The binder covers a surface of a DUF3108 domain-containing protein from Cytophagales that is built mainly from β-strands and the loops between them. The strands present many aliphatic and aromatic side chains, while the loops mix hydrophobic residues with polar and basic ones. The binder is a helical minibinder of 73 residues. All structures and binding effects described here are computed from modelled interfaces, and none is measured.

Target sequence: MKAVLAGILCGLGSVSLAQSSGQSAAETHHYAIEIAGIRVGTMTAVRQPLADNRSTYTLISDVKVKLLVYTVTVYYKANTHFEGKKLIFSTVEAHTNRGNYASRTEWKGDHYVISADQYKYKRQATERNPIDYVLSSLYFTEPIGRSKVFSEYFGDYFQLSQTQAGTYRALLGDREDEYVYERGRLVKVIKHNAIKNFVLRLLD

Starting binder sequence: EVDGEEALRLIAEAMTPQEQLDFAREFLREEAELKGLDLDDDDILEIIDGLSPQEYAYVAFLGWFFHYFNLLF

Modelled complex:
Amino acid sequence: MKAVLAGILCGLGSVSLAQSSGQSAAETHHYAIEIAGIRVGTMTAVRQPLADNRSTYTLISDVKVKLLVYTVTVYYKANTHFEGKKLIFSTVEAHTNRGNYASRTEWKGDHYVISADQYKYKRQATERNPIDYVLSSLYFTEPIGRSKVFSEYFGDYFQLSQTQAGTYRALLGDREDEYVYERGRLVKVIKHNAIKNFVLRLLD
Amino acid sequence: EVDGEEALRLIAEAMTPQEQLDFAREFLREEAELKGLDLDDDDILEIIDGLSPQEYAYVAFLGWFFHYFNLLF
Repeated sequence: MKAVLAGILCGLGSVSLAQSSGQSAAETHHYAIEIAGIRVGTMTAVRQPLADNRSTYTLISDVKVKLLVYTVTVYYKANTHFEGKKLIFSTVEAHTNRGNYASRTEWKGDHYVISADQYKYKRQATERNPIDYVLSSLYFTEPIGRSKVFSEYFGDYFQLSQTQAGTYRALLGDREDEYVYERGRLVKVIKHNAIKNFVLRLLD
Repeated sequence: EVDGEEALRLIAEAMTPQEQLDFAREFLREEAELKGLDLDDDDILEIIDGLSPQEYAYVAFLGWFFHYFNLLF
């Protein structure tokens, strides 16, 4: 019955796909990470809708730059879980030449417990208000009318403002990021820093 | 895995001499901490004085990258 169902239809093979999938397909976007126009890594963003109005987000950044006597390695992975418009749980792991780090945000029934232990950054906090928009969200949903976005990595809010049609500025402390949308799709992220910016550029 | 020599060159060329020094010092201080070495600022400067121009550019680039790499996220 295997091929079932495919080959014939049987009612059968496609059946296995249809039967095994009561949910929408994942949406995936790929970005080049650039320094001075040079691709130094990739970032992949995945949104997976699930049953009962749940969804998950996965962001994976991978920078590996080979120099004569040193290889720069930065790996970043975020997993974020929503029930409806409410963040339930988020983890971020980072593996780098400078160490291994983790951030976690978890809903405890009436508040979040937030822990960020990252390179040269530590934060412990609680939050009682539901969180409904996070950095992962930016890769799938333009922040129309939003004034802030929660960072899974920093465990804190960027203040968000629209600077022109399709372009949004995000501020947290000395950090300034720019999110550029075209036709509702995030085509570019500019992370402002001294000398040259880091840029994420949509590949697909 | 990407050959980073072009990126290193472009970043290093865009730095002022003071920026190169500041990032090189930052990188070496952090490497010393990671390796458990007790080096002061004079020790760090002595190491920098012993670098070839190419080695110095590498160290400055690394200092710059690790200073800002949290911004990737």

In the starting design, binder helix 4 lays a row of aromatic side chains across the target. The binder's N-terminus and helix 1 lie near target Ile38 and Lys66, and its helix 2 faces target Arg98 and Lys120. Each mutant is made from the best design so far and compared with it.

The first mutant combines Val2Leu, Glu6Ser and Phe73Trp, and predicted affinity is about unchanged. Binder Leu2 still rests on target Arg39 and Val40 but loses the backbone hydrogen bonds to target Lys64 and Lys66, while Ser6 keeps the contact with target Ile38. At the binder's C-terminus, Trp73 stays against target Tyr153 and trades target Tyr76 for a backbone hydrogen bond to target Lys191. The starting design is retained.

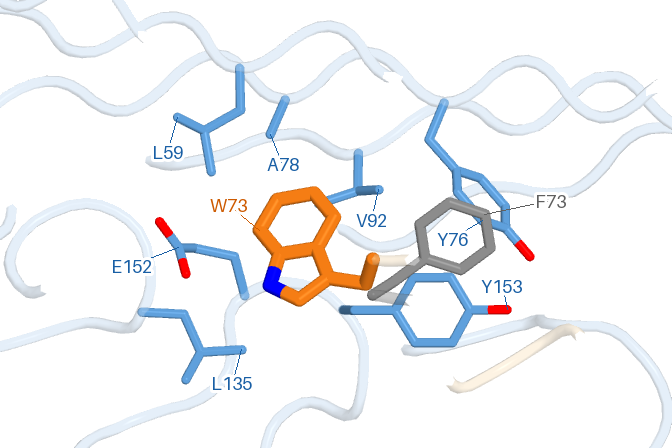
Phe73Trp near target Tyr76, Leu135 and Tyr153, with the old side chain in gray, the new one in orange and target residues in blue. Only one of the repeated predictions is pictured each time, with dashes for its possible hydrogen bonds; the text counts only contacts that most of the models share.

With Phe65Tyr and Phe69Gly, both in helix 4, the binder comes out behind in the prediction. Tyr65 keeps the same partners, target Ile35, Val72, Val74 and Phe198, but brings a hydroxyl into nonpolar surroundings. Gly69 gains a backbone hydrogen bond to target Tyr76 and has no side chain to cover target Val74, Thr96 and Tyr119. Either change could be responsible, and neither is kept.

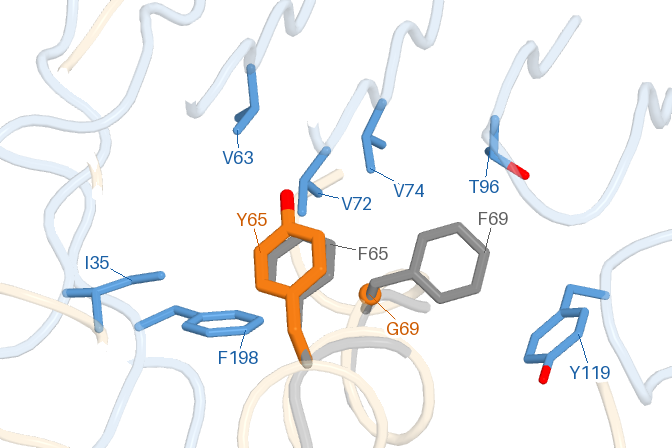
Phe65Tyr and Phe69Gly with target Ile35, Val74, Thr96, Tyr119 and Phe198.

Phe23Asp, Glu26Val and Leu34His in helix 2 are together predicted to destabilize the complex. Asp23 gives up a glancing contact with target Ile195, Val26 cannot form the salt bridge to target Lys120, and His34 leaves target Arg98 and only grazes target Asn97. Helix 2 appears less well seated, although helix 4 contacts also shift and no single change can be blamed.

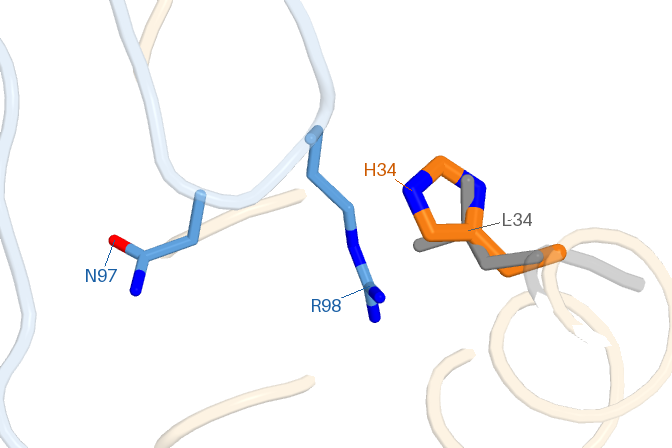
Leu34His beside target Asn97 and Arg98.

A mutant carrying Glu1Trp and Leu71Glu comes out level with the starting design in the prediction. The N-terminal tryptophan spreads onto target Val65, Thr71 and Thr73. In helix 4, Glu71 forms a salt bridge with target Arg175 but also sits close to target Asp177, so repulsion may offset the attraction.

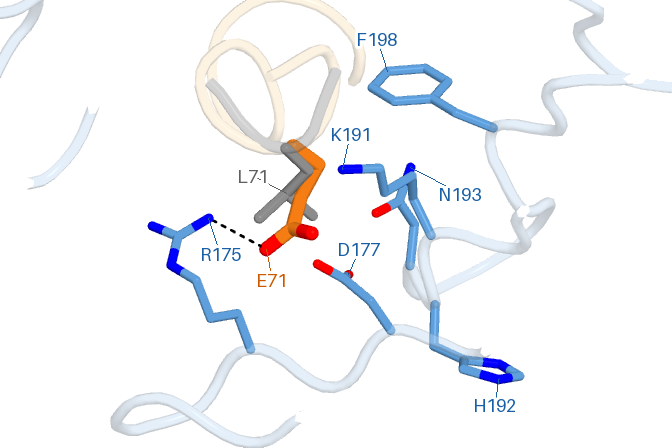
Leu71Glu among target Arg175, Asp177 and Phe198.

Asp3Glu, at the start of helix 1, leaves predicted affinity about where it was. The longer side chain brushes target Ile38 and Arg39 instead of Lys66. Binder Glu5 and Phe61 gain contacts while binder Glu1 and Val2 lose some, which suggests a rearrangement without net benefit.

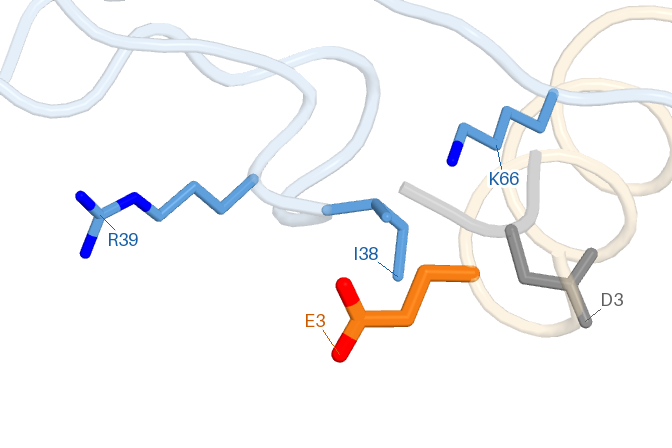
Asp3Glu with target Ile38, Arg39 and Lys66.

Pairing Asp3Ser with Phe73Val has no clear effect on the predicted stability of the complex. Ser3 remains at the fringe, near target Lys66. Val73 still reaches target Tyr76 and Tyr153 and adds a backbone hydrogen bond to target Lys191, so the binder's terminal residue does not seem to need a ring.

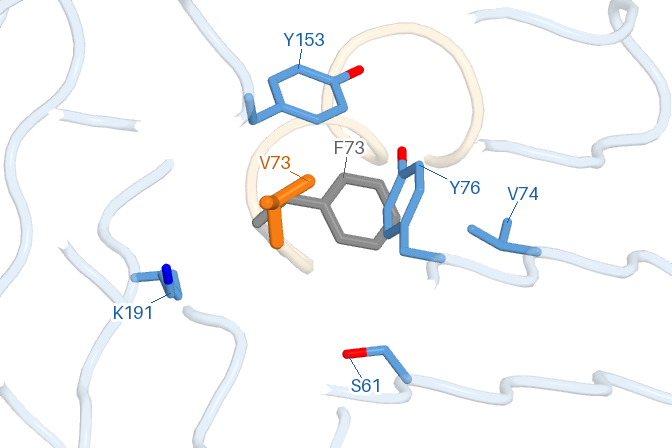
Phe73Val next to target Tyr76, Tyr153 and Lys191.

With the single change Tyr58Glu in helix 4, predicted affinity rises sharply. The tyrosine lies against target Leu67 and Leu68 and hydrogen-bonds to the backbone of the latter. The glutamate preserves these contacts, also touches target Val69, and extends the hydrogen bonding to the backbone of target Val69 and Tyr70. A carboxylate can accept hydrogen bonds from successive backbone NH groups, which probably suits this loop better than a lone hydroxyl. Although binder Glu5 loses its own bond to the loop, this mutant becomes the best design so far.

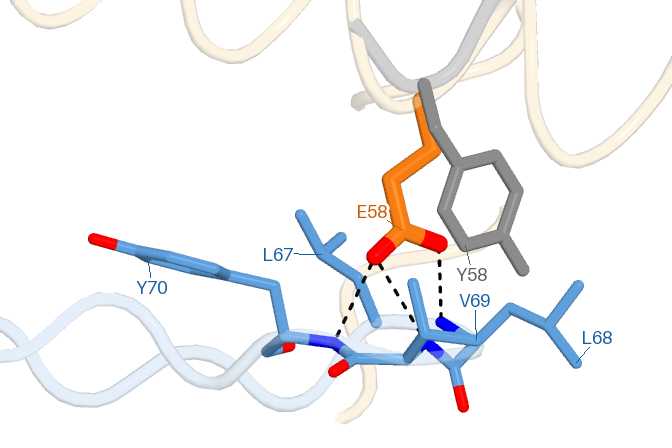
Tyr58Glu at target Leu67, Leu68, Val69 and Tyr70.

Adding Glu26Tyr and Leu72Tyr to the Glu58 design puts it neither ahead nor behind in the prediction. Tyr26 replaces the salt bridge to target Lys120 with a hydrogen bond to target Tyr119. Tyr72, at the end of helix 4, moves from target Phe198 to target Tyr76, Tyr153 and Phe154, while binder Tyr68 and Asn70 exchange partners. Gains and losses may cancel, and neither change is carried forward.

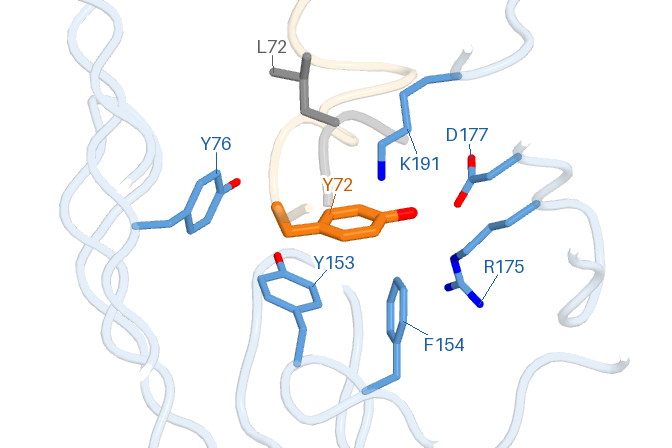
Leu72Tyr with target Tyr76, Tyr153 and Phe154, the old binder overlaid on the new pose.

Phe69Leu together with Leu71His is predicted to stabilize the complex. Leu69 covers target Val74, Thr96 and Tyr119 as phenylalanine does, preserving the packing that glycine removes. His71 stays against target Arg175 and Phe198 and adds hydrogen bonds to target Asn193 and the backbone of target His192. These bonds are a plausible source of the gain, but the changes are not tested separately. Both join Glu58 in the best design so far.

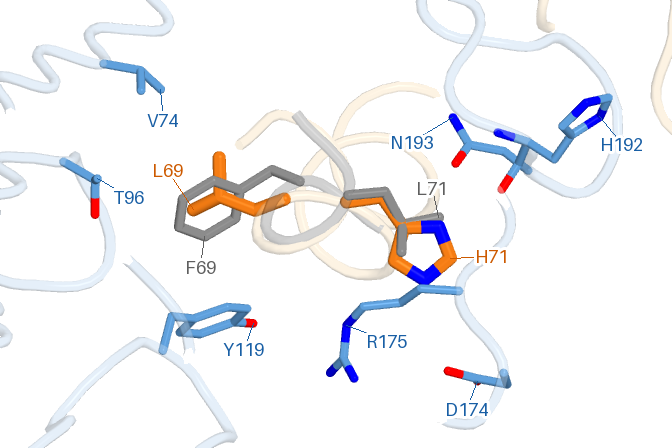
Phe69Leu and Leu71His with target Val74, Thr96, Tyr119, Arg175, His192 and Asn193.

Predicted affinity holds steady with Glu30Asp and His71Tyr. In helix 2, the shorter Asp30 maintains the salt bridges to target Arg98 and Lys120 and the hydrogen bond to target Tyr119. Tyr71 retains only the contact with target Arg175. The histidine's hydrogen bonds thus disappear at no evident cost, which cautions against crediting them alone for the previous gain. The binder keeps Glu30 and His71.

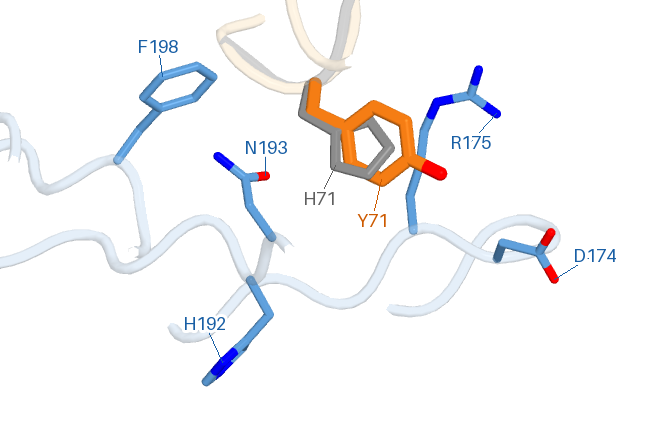
His71Tyr near target Arg175, His192, Asn193 and Phe198.

The mutant with Val2Ser, Leu8Ala and Ile11Val, which shortens side chains in the N-terminal loop and helix 1, comes out ahead in the prediction. Ser2 hydrogen-bonds to the backbone of target Lys66 but leaves target Val40 and Lys64. Ala8 hardly reaches target Leu67, and Val11 keeps target Lys196 while losing target Ile35. Elsewhere, binder Asp3, Glu31 and Glu55 gain contacts with target Ile38, Tyr70 and Val69, respectively. The local losses do not explain the result, though smaller side chains may let the binder settle differently. All three changes are carried forward.

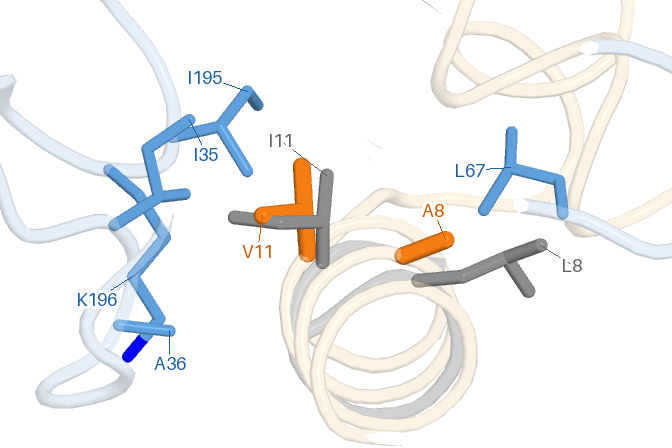
Leu8Ala and Ile11Val with target Ile35, Leu67 and Lys196.

Ala8Gly with Glu26Tyr roughly matches the best design so far in the prediction. Gly8, like alanine, only skims target Leu67. Tyr26 again exchanges the salt bridge to target Lys120 for a hydrogen bond to target Tyr119, suggesting that this bridge is replaceable. Neither change is adopted.

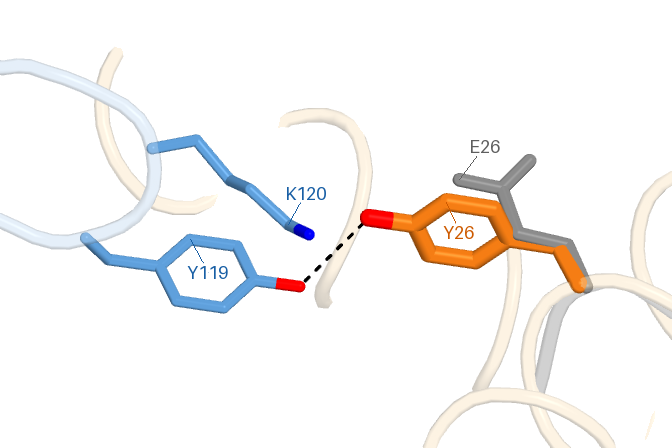
Glu26Tyr beside target Tyr119 and Lys120.

When Met15Tyr, Gln54Met and Phe66Glu are combined, predicted affinity falls. Tyr15, in the loop after helix 1, still meets target Ile195, and Met54 in helix 4 still meets target Leu68. Further along that helix, Glu66 gains a salt bridge to target Arg98 but abandons the ring's contacts with target Tyr70, Val72 and Asn97. Binder Phe27 loses its contact with target Arg98, and binder Glu30 and Glu26 lose their salt bridges to target Arg98 and Lys120, respectively. The new carboxylate may compete with helix 2 for the arginine while leaving a nonpolar patch uncovered, although its effect is not isolated.

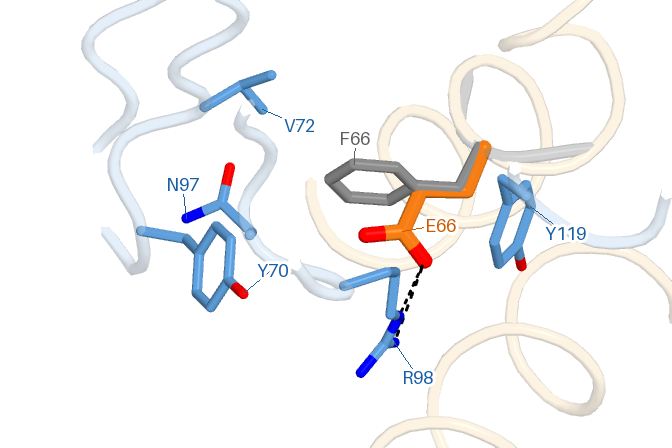
Phe66Glu among target Tyr70, Val72, Asn97 and Arg98.

Leu72Arg is predicted neither to stabilize nor to destabilize the complex appreciably. The arginine lies against target Tyr153 instead of Phe198, and binder Asn70 loses a hydrogen bond to target Arg175. A long, flexible side chain can probably pack here while keeping its charge exposed. The binder retains Leu72.

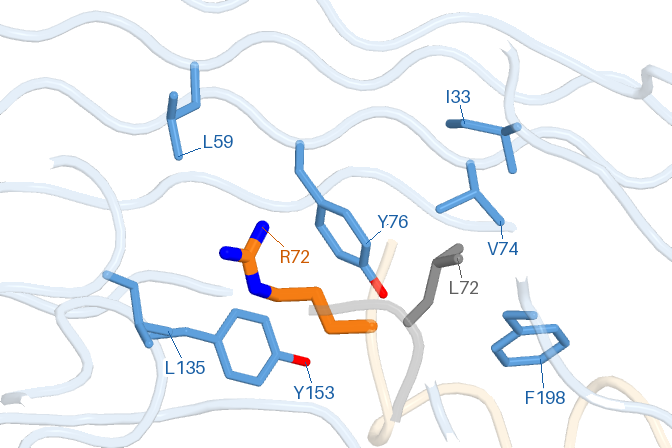
Leu72Arg with target Tyr76, Tyr153 and Phe198.

For Phe73Gln, predicted affinity is essentially the same. Glutamine keeps the contact with target Tyr153 but not those with target Val74 and Tyr76. Binder Leu69 and Leu72 pick up interactions with target Tyr76, which may compensate. The change is not kept.

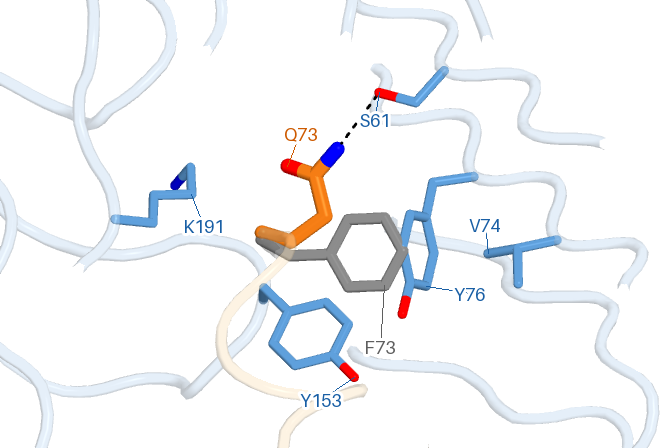
Phe73Gln near target Val74, Tyr76 and Tyr153.

The best design overall carries Val2Ser, Leu8Ala, Ile11Val, Tyr58Glu, Phe69Leu and Leu71His. It comes out far ahead of the starting design in the prediction, and its interface is modelled with confidence.

Final binder sequence: ESDGEEAARLVAEAMTPQEQLDFAREFLREEAELKGLDLDDDDILEIIDGLSPQEYAEVAFLGWFFHYLNHLF

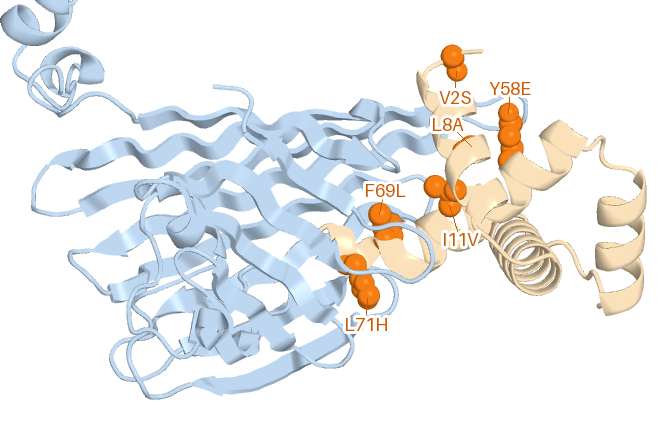
The whole final complex, with the target in pale blue, the binder in pale orange and side chains that differ from the start as orange spheres.

Against this target, the predictions favor a hydrophobic helix flanked by well-placed polar groups. The clearest preference is for glutamate at binder position 58, facing the backbone of the target loop around Leu68 and Val69. Binder Phe61, Leu62, Trp64, Phe65, Phe66 and Tyr68 supply the central packing in the model, though none is varied alone. Leucine at position 69 is favored together with histidine at 71, as is the combination of smaller residues at 2, 8 and 11. On helix 2, acidic residues at 30 and 31 complement the basic patch formed by target Arg98 and Lys120. Binder positions 3, 72 and 73 accept varied side chains.

The combinations that fall behind suggest what to avoid: adding polarity at binder positions 65 or 66, removing the side chain at 69, and replacing the hydrophobic residues at 23 and 34 with polar ones. The predictions favor preserving that packing over trading it for a new salt bridge or hydrogen bond.